Side-chain swaps in a nanobody against a copper-binding protein

The target is a copper-binding protein from Pseudomonadota, possibly a single domain of it.

Target sequence: MHTVAKLALAAAILGTAPFSSHAASDETTPSASAQSDGQMSEGEIRKVDKEARKITIRHGELKNLEMPPMTMVFQVKEPEMVDKVKQGDKVSFLAEKIGGKFTVTQIQVKQ

Starting nanobody: EVQLVESGGGVVQPGGSLRLSCVASRIPLRLLFMAWYRQTPGNQRDWLATINTDGDTNYADSVKGRFTVSRDNAKNTVYLQMNSLRPEDTALYYCRDLSRDYWGQGTLVTVSS

Computed backbone of the complex, before any changes:
Amino acid sequence: MHTVAKLALAAAILGTAPFSSHAASDETTPSASAQSDGQMSEGEIRKVDKEARKITIRHGELKNLEMPPMTMVFQVKEPEMVDKVKQGDKVSFLAEKIGGKFTVTQIQVKQ
Amino acid sequence: EVQLVESGGGVVQPGGSLRLSCVASRIPLRLLFMAWYRQTPGNQRDWLATINTDGDTNYADSVKGRFTVSRDNAKNTVYLQMNSLRPEDTALYYCRDLSRDYWGQGTLVTVSS
């Protein structure tokens, strides 16, 4: 039996691919956000009420609160947070239950 | 303290439909954020659908288009309408009050030929 199928195919990296590797974008130092970095949540801003300092988010799972995806109204911990976002923004955020109220404590707009 | 009782489970053939009910008591349903989950033996409970106090809904991708959550505040009841059922939908189905993290005891759905 002579069935020696040598699949030693040349590593024909003949790809003269011009290396875009020197366009290395080395820009990601993760921000050292203090607590619960692995518990940030994703959502979309549905409404901003600047006067009441509330934002409505259609969000994914809130792992830190064991809550499933839903649309909720949140208070904000810092008043200026309502100025950082607008309807339609995709956000990464942290929510906590403070004094019985669901409160956004960190928020950043995603591109 | 809220009490939740699920019902409507049973045996159904693939492609069939069932409607599950979750009757809440002691707290008006209009004040509750409600969700449906299911569980197979040895696994975590899987989220399926959420309905908030305003009637806004969310669905897991695995059931979107086949399952519909709804509420009837006059009957204090949340429903899960399940269409186009598949053998992998076989599970124990729970409703959950999200505000108080309270669960019903579940109702069994079996999808088999």

The starting design sits on a patch of strand and loop. The binder's Phe33 (CDR1) rests on the target's Met70, framework Trp47 covers Pro68 and Pro69, and Leu98 (CDR3) leans on Pro68. From CDR2, Thr50 and Asn52 hydrogen-bond to the target backbone at Pro69 and Thr71, while Asp56, Thr57 and Asn58 engage the target's Arg58.

All structures and binding outcomes here are computed, not measured. Numbering is sequential along each chain, with no antibody scheme, and every swap is in the binder.

1. F33V and N52L replace the ring on the target's Met70 and the amide bonded to its Thr71 backbone. Introducing them is predicted to lower binding. No dependable pose emerges. Valine has less reach and leucine's side chain cannot hydrogen-bond, so either could be responsible.

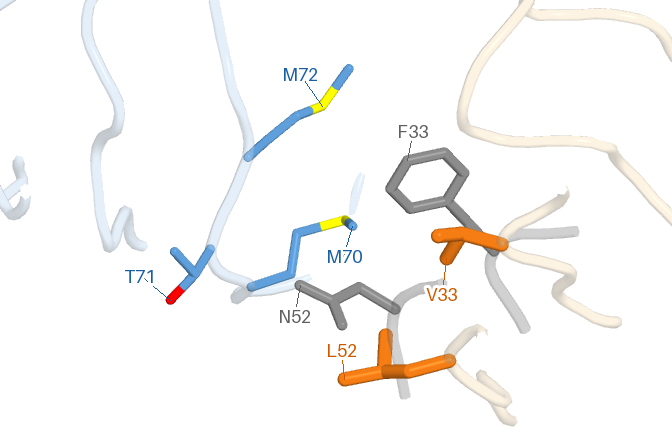
F33V and N52L by the target's Met70, Thr71 and Met72, with old side chains gray, new ones orange and target residues blue. These views use one predicted model apiece and draw its polar contacts as dashes; the text counts only contacts that most of the models share.

2. Next are N58D and S99I. Asn58 hydrogen-bonds to the target's Arg58 and lies against Pro69 and Met70, while Ser99 in CDR3 only grazes its Lys97. Bottom line: greatly improved predicted binding, making this the working design. Asp58 forms a salt bridge with the arginine and still touches Pro69, and Ile99 meets the target's Phe102. A charge pair and a new hydrophobic contact apparently outweigh the bonds that the binder's Asp56 and Thr57 lose to Arg58 and Thr71.

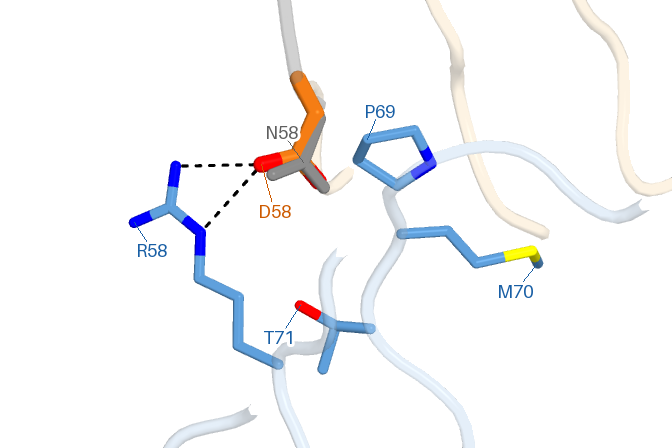
N58D beside the target's Arg58, Pro69, Met70 and Thr71.

3. T57V and D58P change a threonine that brushes the target's Arg58 and the aspartate paired with it. Flag on these: a large predicted affinity loss. Neither new residue holds a steady contact. The binder shifts, losing the Thr50 and Asn52 backbone bonds, while its Tyr37, Arg45 and Arg96 engage the target's Glu66 and Leu65. Proline removes the charge and may also distort the CDR2 backbone.

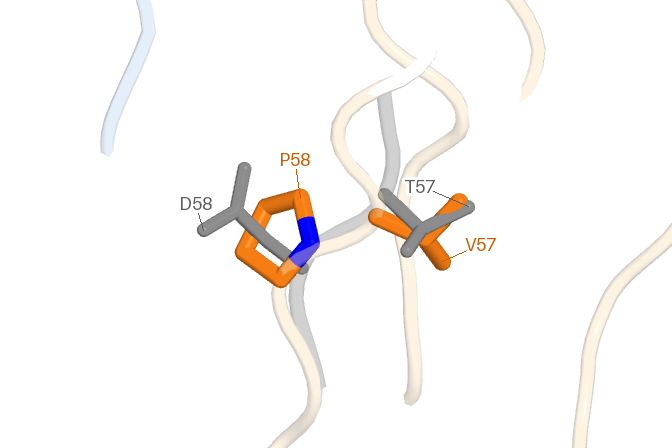
D58P and T57V, with the old binder laid onto the new pose and no target residue close enough to draw.

4. F33R and D58A take away the ring on the target's Met70 and the salt bridge to its Arg58. Introducing them should lower binding, by the prediction. Arg33 still lies along Met70 and bonds to the Thr71 backbone, but Ala58 has no lasting partner. The binder moves toward Glu66 as in round 3, suggesting that Asp58 helps hold it in place.

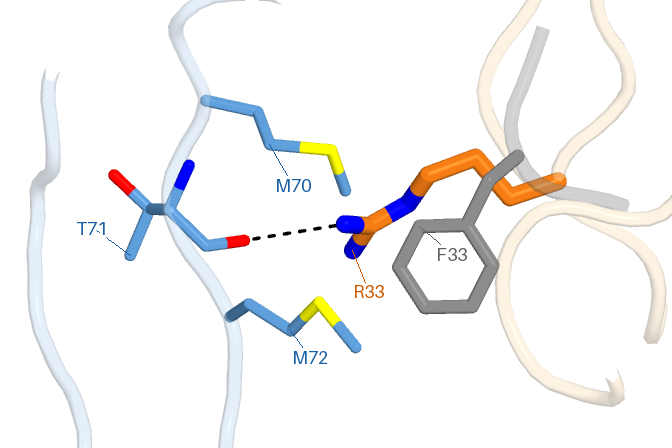
F33R near the target's Met70, Thr71 and Met72.

5. T50I and D58T remove the hydroxyl bonded to the target's Pro69 backbone and, again, the partner of its Arg58. Bottom line: poorer predicted binding. Ile50 only skims Pro68 and Pro69, and Thr58 finds no stable contact. The binder slides toward Glu66 once more, and Ile99 leaves the target's Phe102. The new polar contacts there apparently do not repay what is lost.

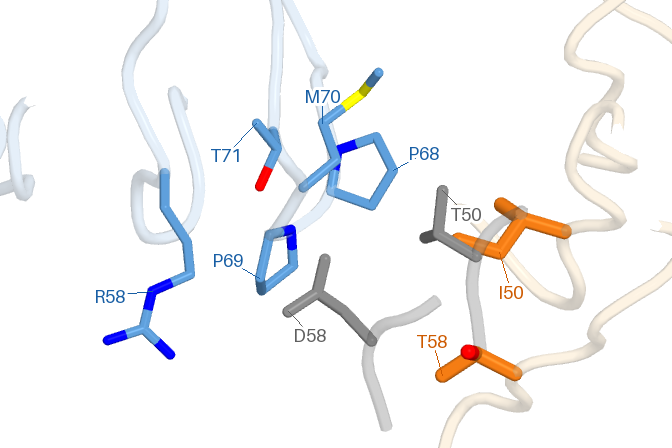
T50I and D58T with the target's Arg58, Pro68, Pro69, Met70 and Thr71.

6. L98Y and I99T alter CDR3, where Leu98 sits against the target's Pro68 and Met70, and Ile99 against Phe102. Flag here: a steep drop in predicted affinity. The complex cannot be modelled reliably. Tyrosine may be too bulky, threonine may offer too little hydrophobic surface, or both.

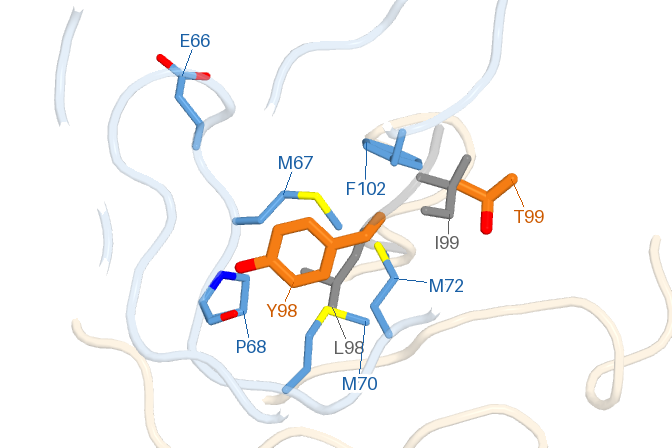
L98Y and I99T laid onto the earlier design's pose, with the target's Glu66, Met67, Pro68, Met70, Met72 and Phe102.

7. D58N and I99N put amides where the binder meets the target's Arg58 and Phe102. Introducing them is expected to weaken binding. Asn58 rests on Pro69 and Met70, Asn99 makes a backbone hydrogen bond with the target's Lys97, and the binder's Asp56 regains its bond to Thr71. These seem a poor trade for the salt bridge and the hydrophobic contact.

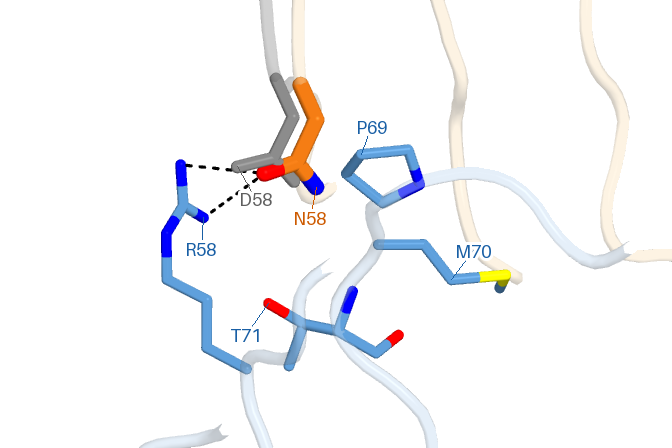
D58N beside the target's Arg58, Pro69, Met70 and Thr71.

8. T50L and R96H replace two residues that bond to the target backbone, Thr50 at Pro69 and Arg96 (CDR3) at Glu66. Bottom line: much poorer predicted binding. There is no trustworthy pose. Leucine lacks the hydroxyl and histidine is shorter than arginine, so both bonds are probably lost.

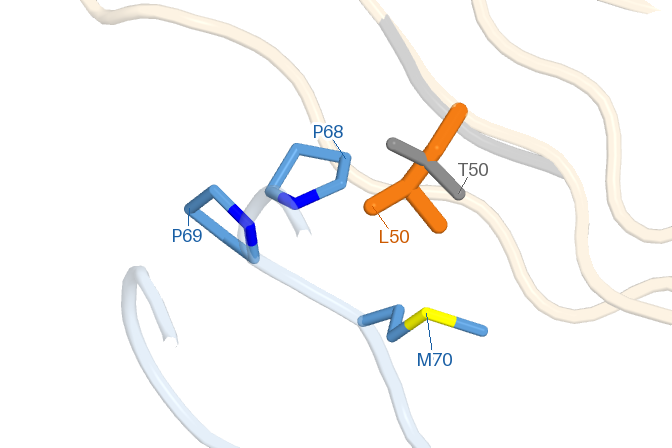
T50L laid onto the earlier design's pose, with the target's Pro68, Pro69 and Met70.

9. N52I and D56S both lie by the target's Thr71, where Asn52 bonds to the backbone and Asp56 makes only glancing contact. Flag on the pair: a major predicted affinity loss. The binder finds no convincing placement. As in round 1, a hydrophobic residue replaces a backbone-bonding amide, which makes position 52 the likelier cause, though it is never changed alone.

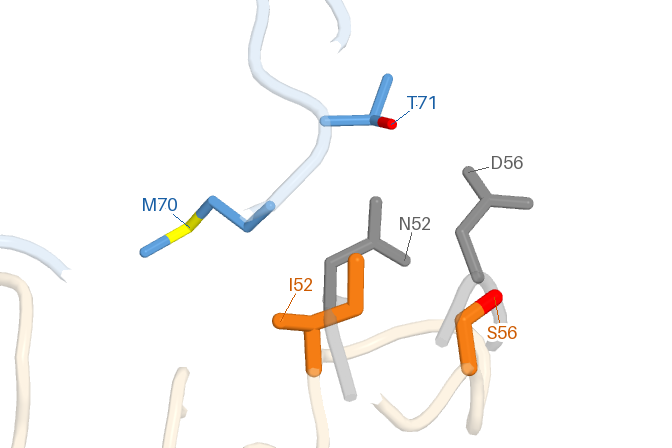
N52I and D56S near the target's Met70 and Thr71.

10. T50V and R96N revisit the bonds to the target's Pro69 and Glu66 backbone. Introducing them is predicted to cut binding sharply. Again no reliable complex appears. Valine is nearly threonine's shape, which hints that the hydroxyl matters, but shortening Arg96 could equally explain the result.

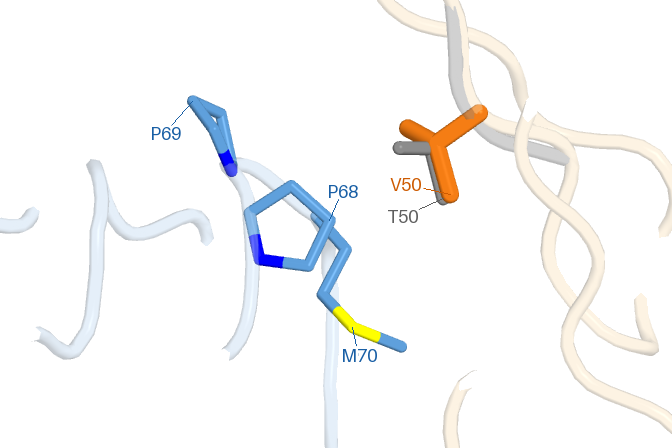
T50V laid onto the earlier design's pose, with the target's Pro68, Pro69 and Met70.

11. T57Q and I99S change a light touch on the target's Arg58 and the hydrophobic contact with its Phe102. Bottom line: weaker predicted binding. Gln57 brushes the arginine much as threonine does, while Ser99 merely grazes the target's Lys97. With Asp58 still present, losing the Phe102 contact is the more plausible cost.

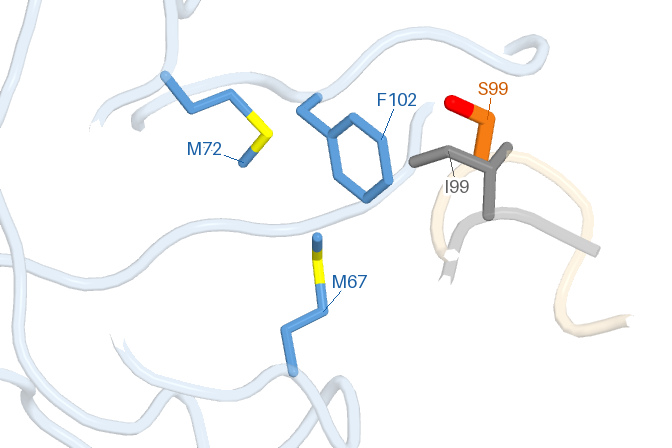
I99S with the target's Met67, Met72 and Phe102.

12. L98A and I99L shrink the residue on the target's Pro68 and Met70 and reshape the one on Phe102. Flag on these: a predicted affinity gain, so this becomes the working design. Ala98 keeps the Pro68 contact, and Leu99 nestles among Met67, Met70, Met72 and Phe102, although the binder's Asp58 comes off Pro69. Trimming position 98 may let its neighbour settle among the flexible methionines, but the two effects cannot be separated.

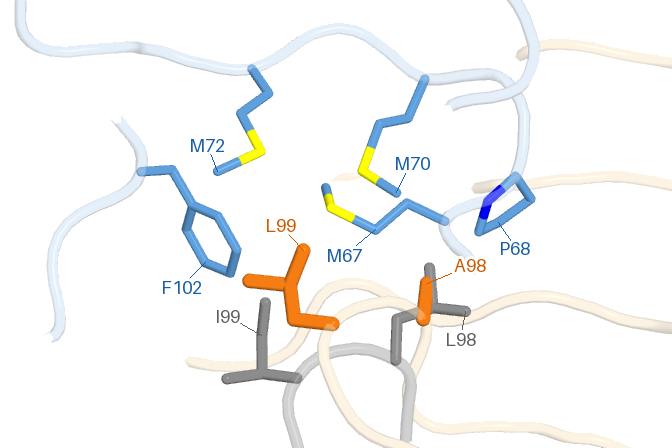
I99L and L98A with the target's Met67, Pro68, Met70, Met72 and Phe102.

13. F33L and R96S replace the ring now resting on the target's Met70 and Met72, plus the arginine bonded to its Glu66 backbone. Introducing them lowers predicted binding substantially. No credible pose results. Methionine often sits well against aromatic faces, which leucine lacks, and serine is probably too short to reach Glu66.

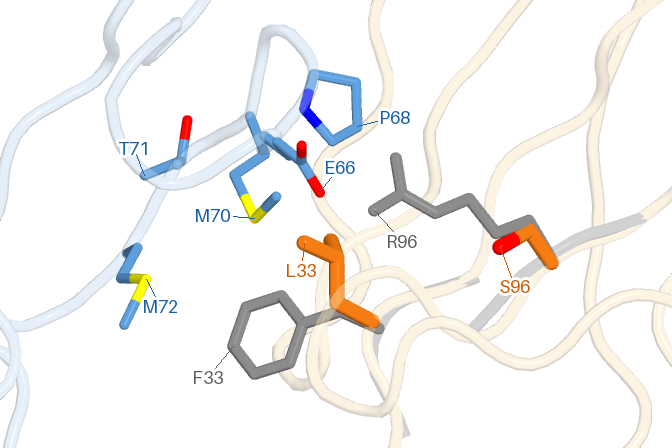
F33L and R96S laid onto the earlier design's pose, with the target's Glu66, Pro68, Met70, Thr71 and Met72.

14. F33I and L99N change the ring on the target's Met70 and Met72 and the leucine among its methionines and Phe102. Bottom line: far poorer predicted binding. Ile33 now meets Met72 and Phe102, while Asn99 bonds to Lys97 and keeps only Phe102 from the hydrophobic patch. The binder shifts, with Trp47 leaving the prolines for Met70 and Thr71, and Tyr37 bonding to the Pro69 backbone in place of Thr50. Weaker hydrophobic anchoring may let it slip.

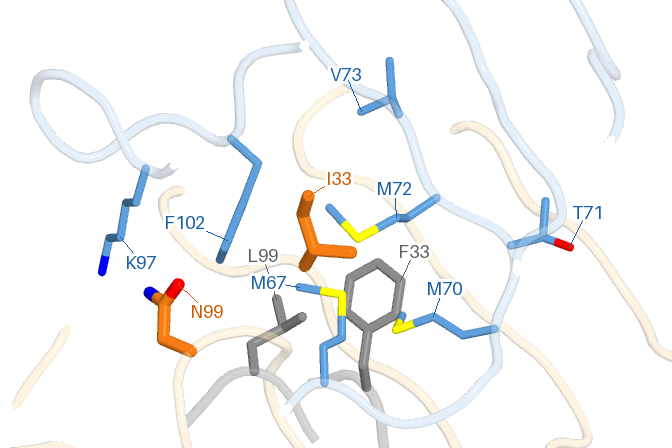
L99N and F33I with the target's Met67, Met70, Thr71, Met72, Val73, Lys97 and Phe102.

15. F33L and D58N remove the aromatic contact with the target's Met70 and Met72 and the charge facing its Arg58. Flag here: a large loss of modelled affinity. The pose is left uncertain. Both swaps look conservative, yet each drops a feature whose removal accompanies earlier predicted losses.

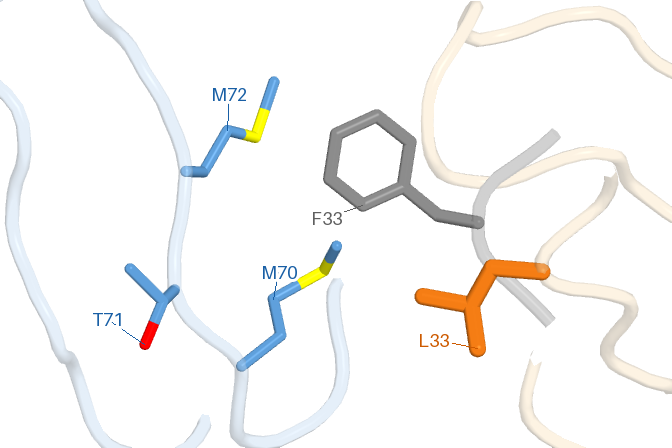
F33L near the target's Met70, Thr71 and Met72.

16. D54E and L99I change a CDR2 aspartate with no lasting target contact and the leucine against the target's Met67, Met70, Met72 and Phe102. Introducing them is predicted to raise binding, and both are kept. Glu54 also has no steady partner, and Ile99 retains just Met67 and Phe102. The contacts do not explain this gain, and neither swap can be credited alone.

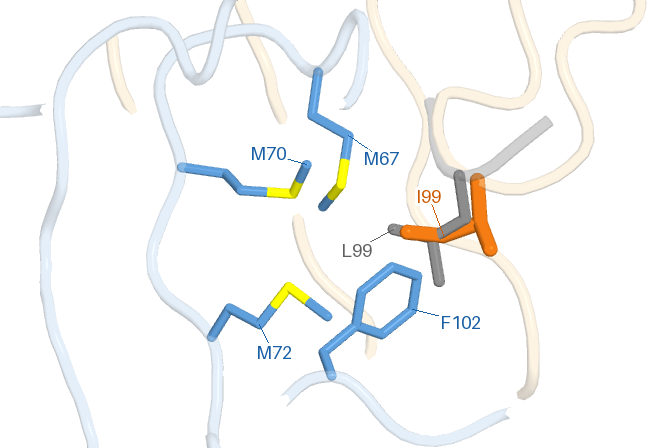
L99I with the old binder laid onto the new pose, beside the target's Met67, Met70, Met72 and Phe102.

The best design overall comes from round 16 and carries D54E, N58D, L98A and S99I relative to the start. It is predicted to bind far better than the starting nanobody, with a confidently modelled interface.

Final nanobody: EVQLVESGGGVVQPGGSLRLSCVASRIPLRLLFMAWYRQTPGNQRDWLATINTEGDTDYADSVKGRFTVSRDNAKNTVYLQMNSLRPEDTALYYCRDAIRDYWGQGTLVTVSS

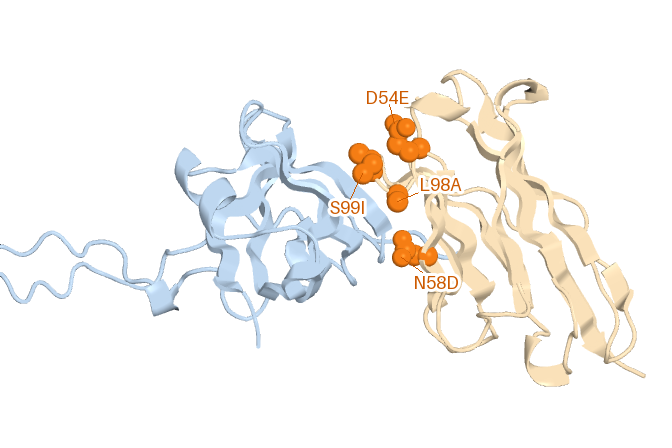
The whole final complex, with the target pale blue, the binder pale orange and side chains that differ from the start as orange spheres.

So what does this target want? Every round changes two residues, so single-position preferences are inferences. The predictions favor aspartate at binder position 58, facing the target's Arg58, and isoleucine or leucine at 99, against its Phe102 and Met67. Alanine at 98 suits that arrangement while still touching Pro68. They also favor keeping the binder's Phe33 on Met70, and its Thr50, Asn52 and Arg96 bonded to the target backbone at Pro69, Thr71 and Glu66. Trp47 covers the target's prolines in the best design but is never swapped.

The predictions argue against neutral residues at 58, polar ones at 99, hydrophobic ones at 50 or 52, shorter ones at 96, tyrosine at 98, and giving up the ring at 33. The binder's Asp101 also ends up near the target's like-charged Glu66, a possible repulsion that remains untested.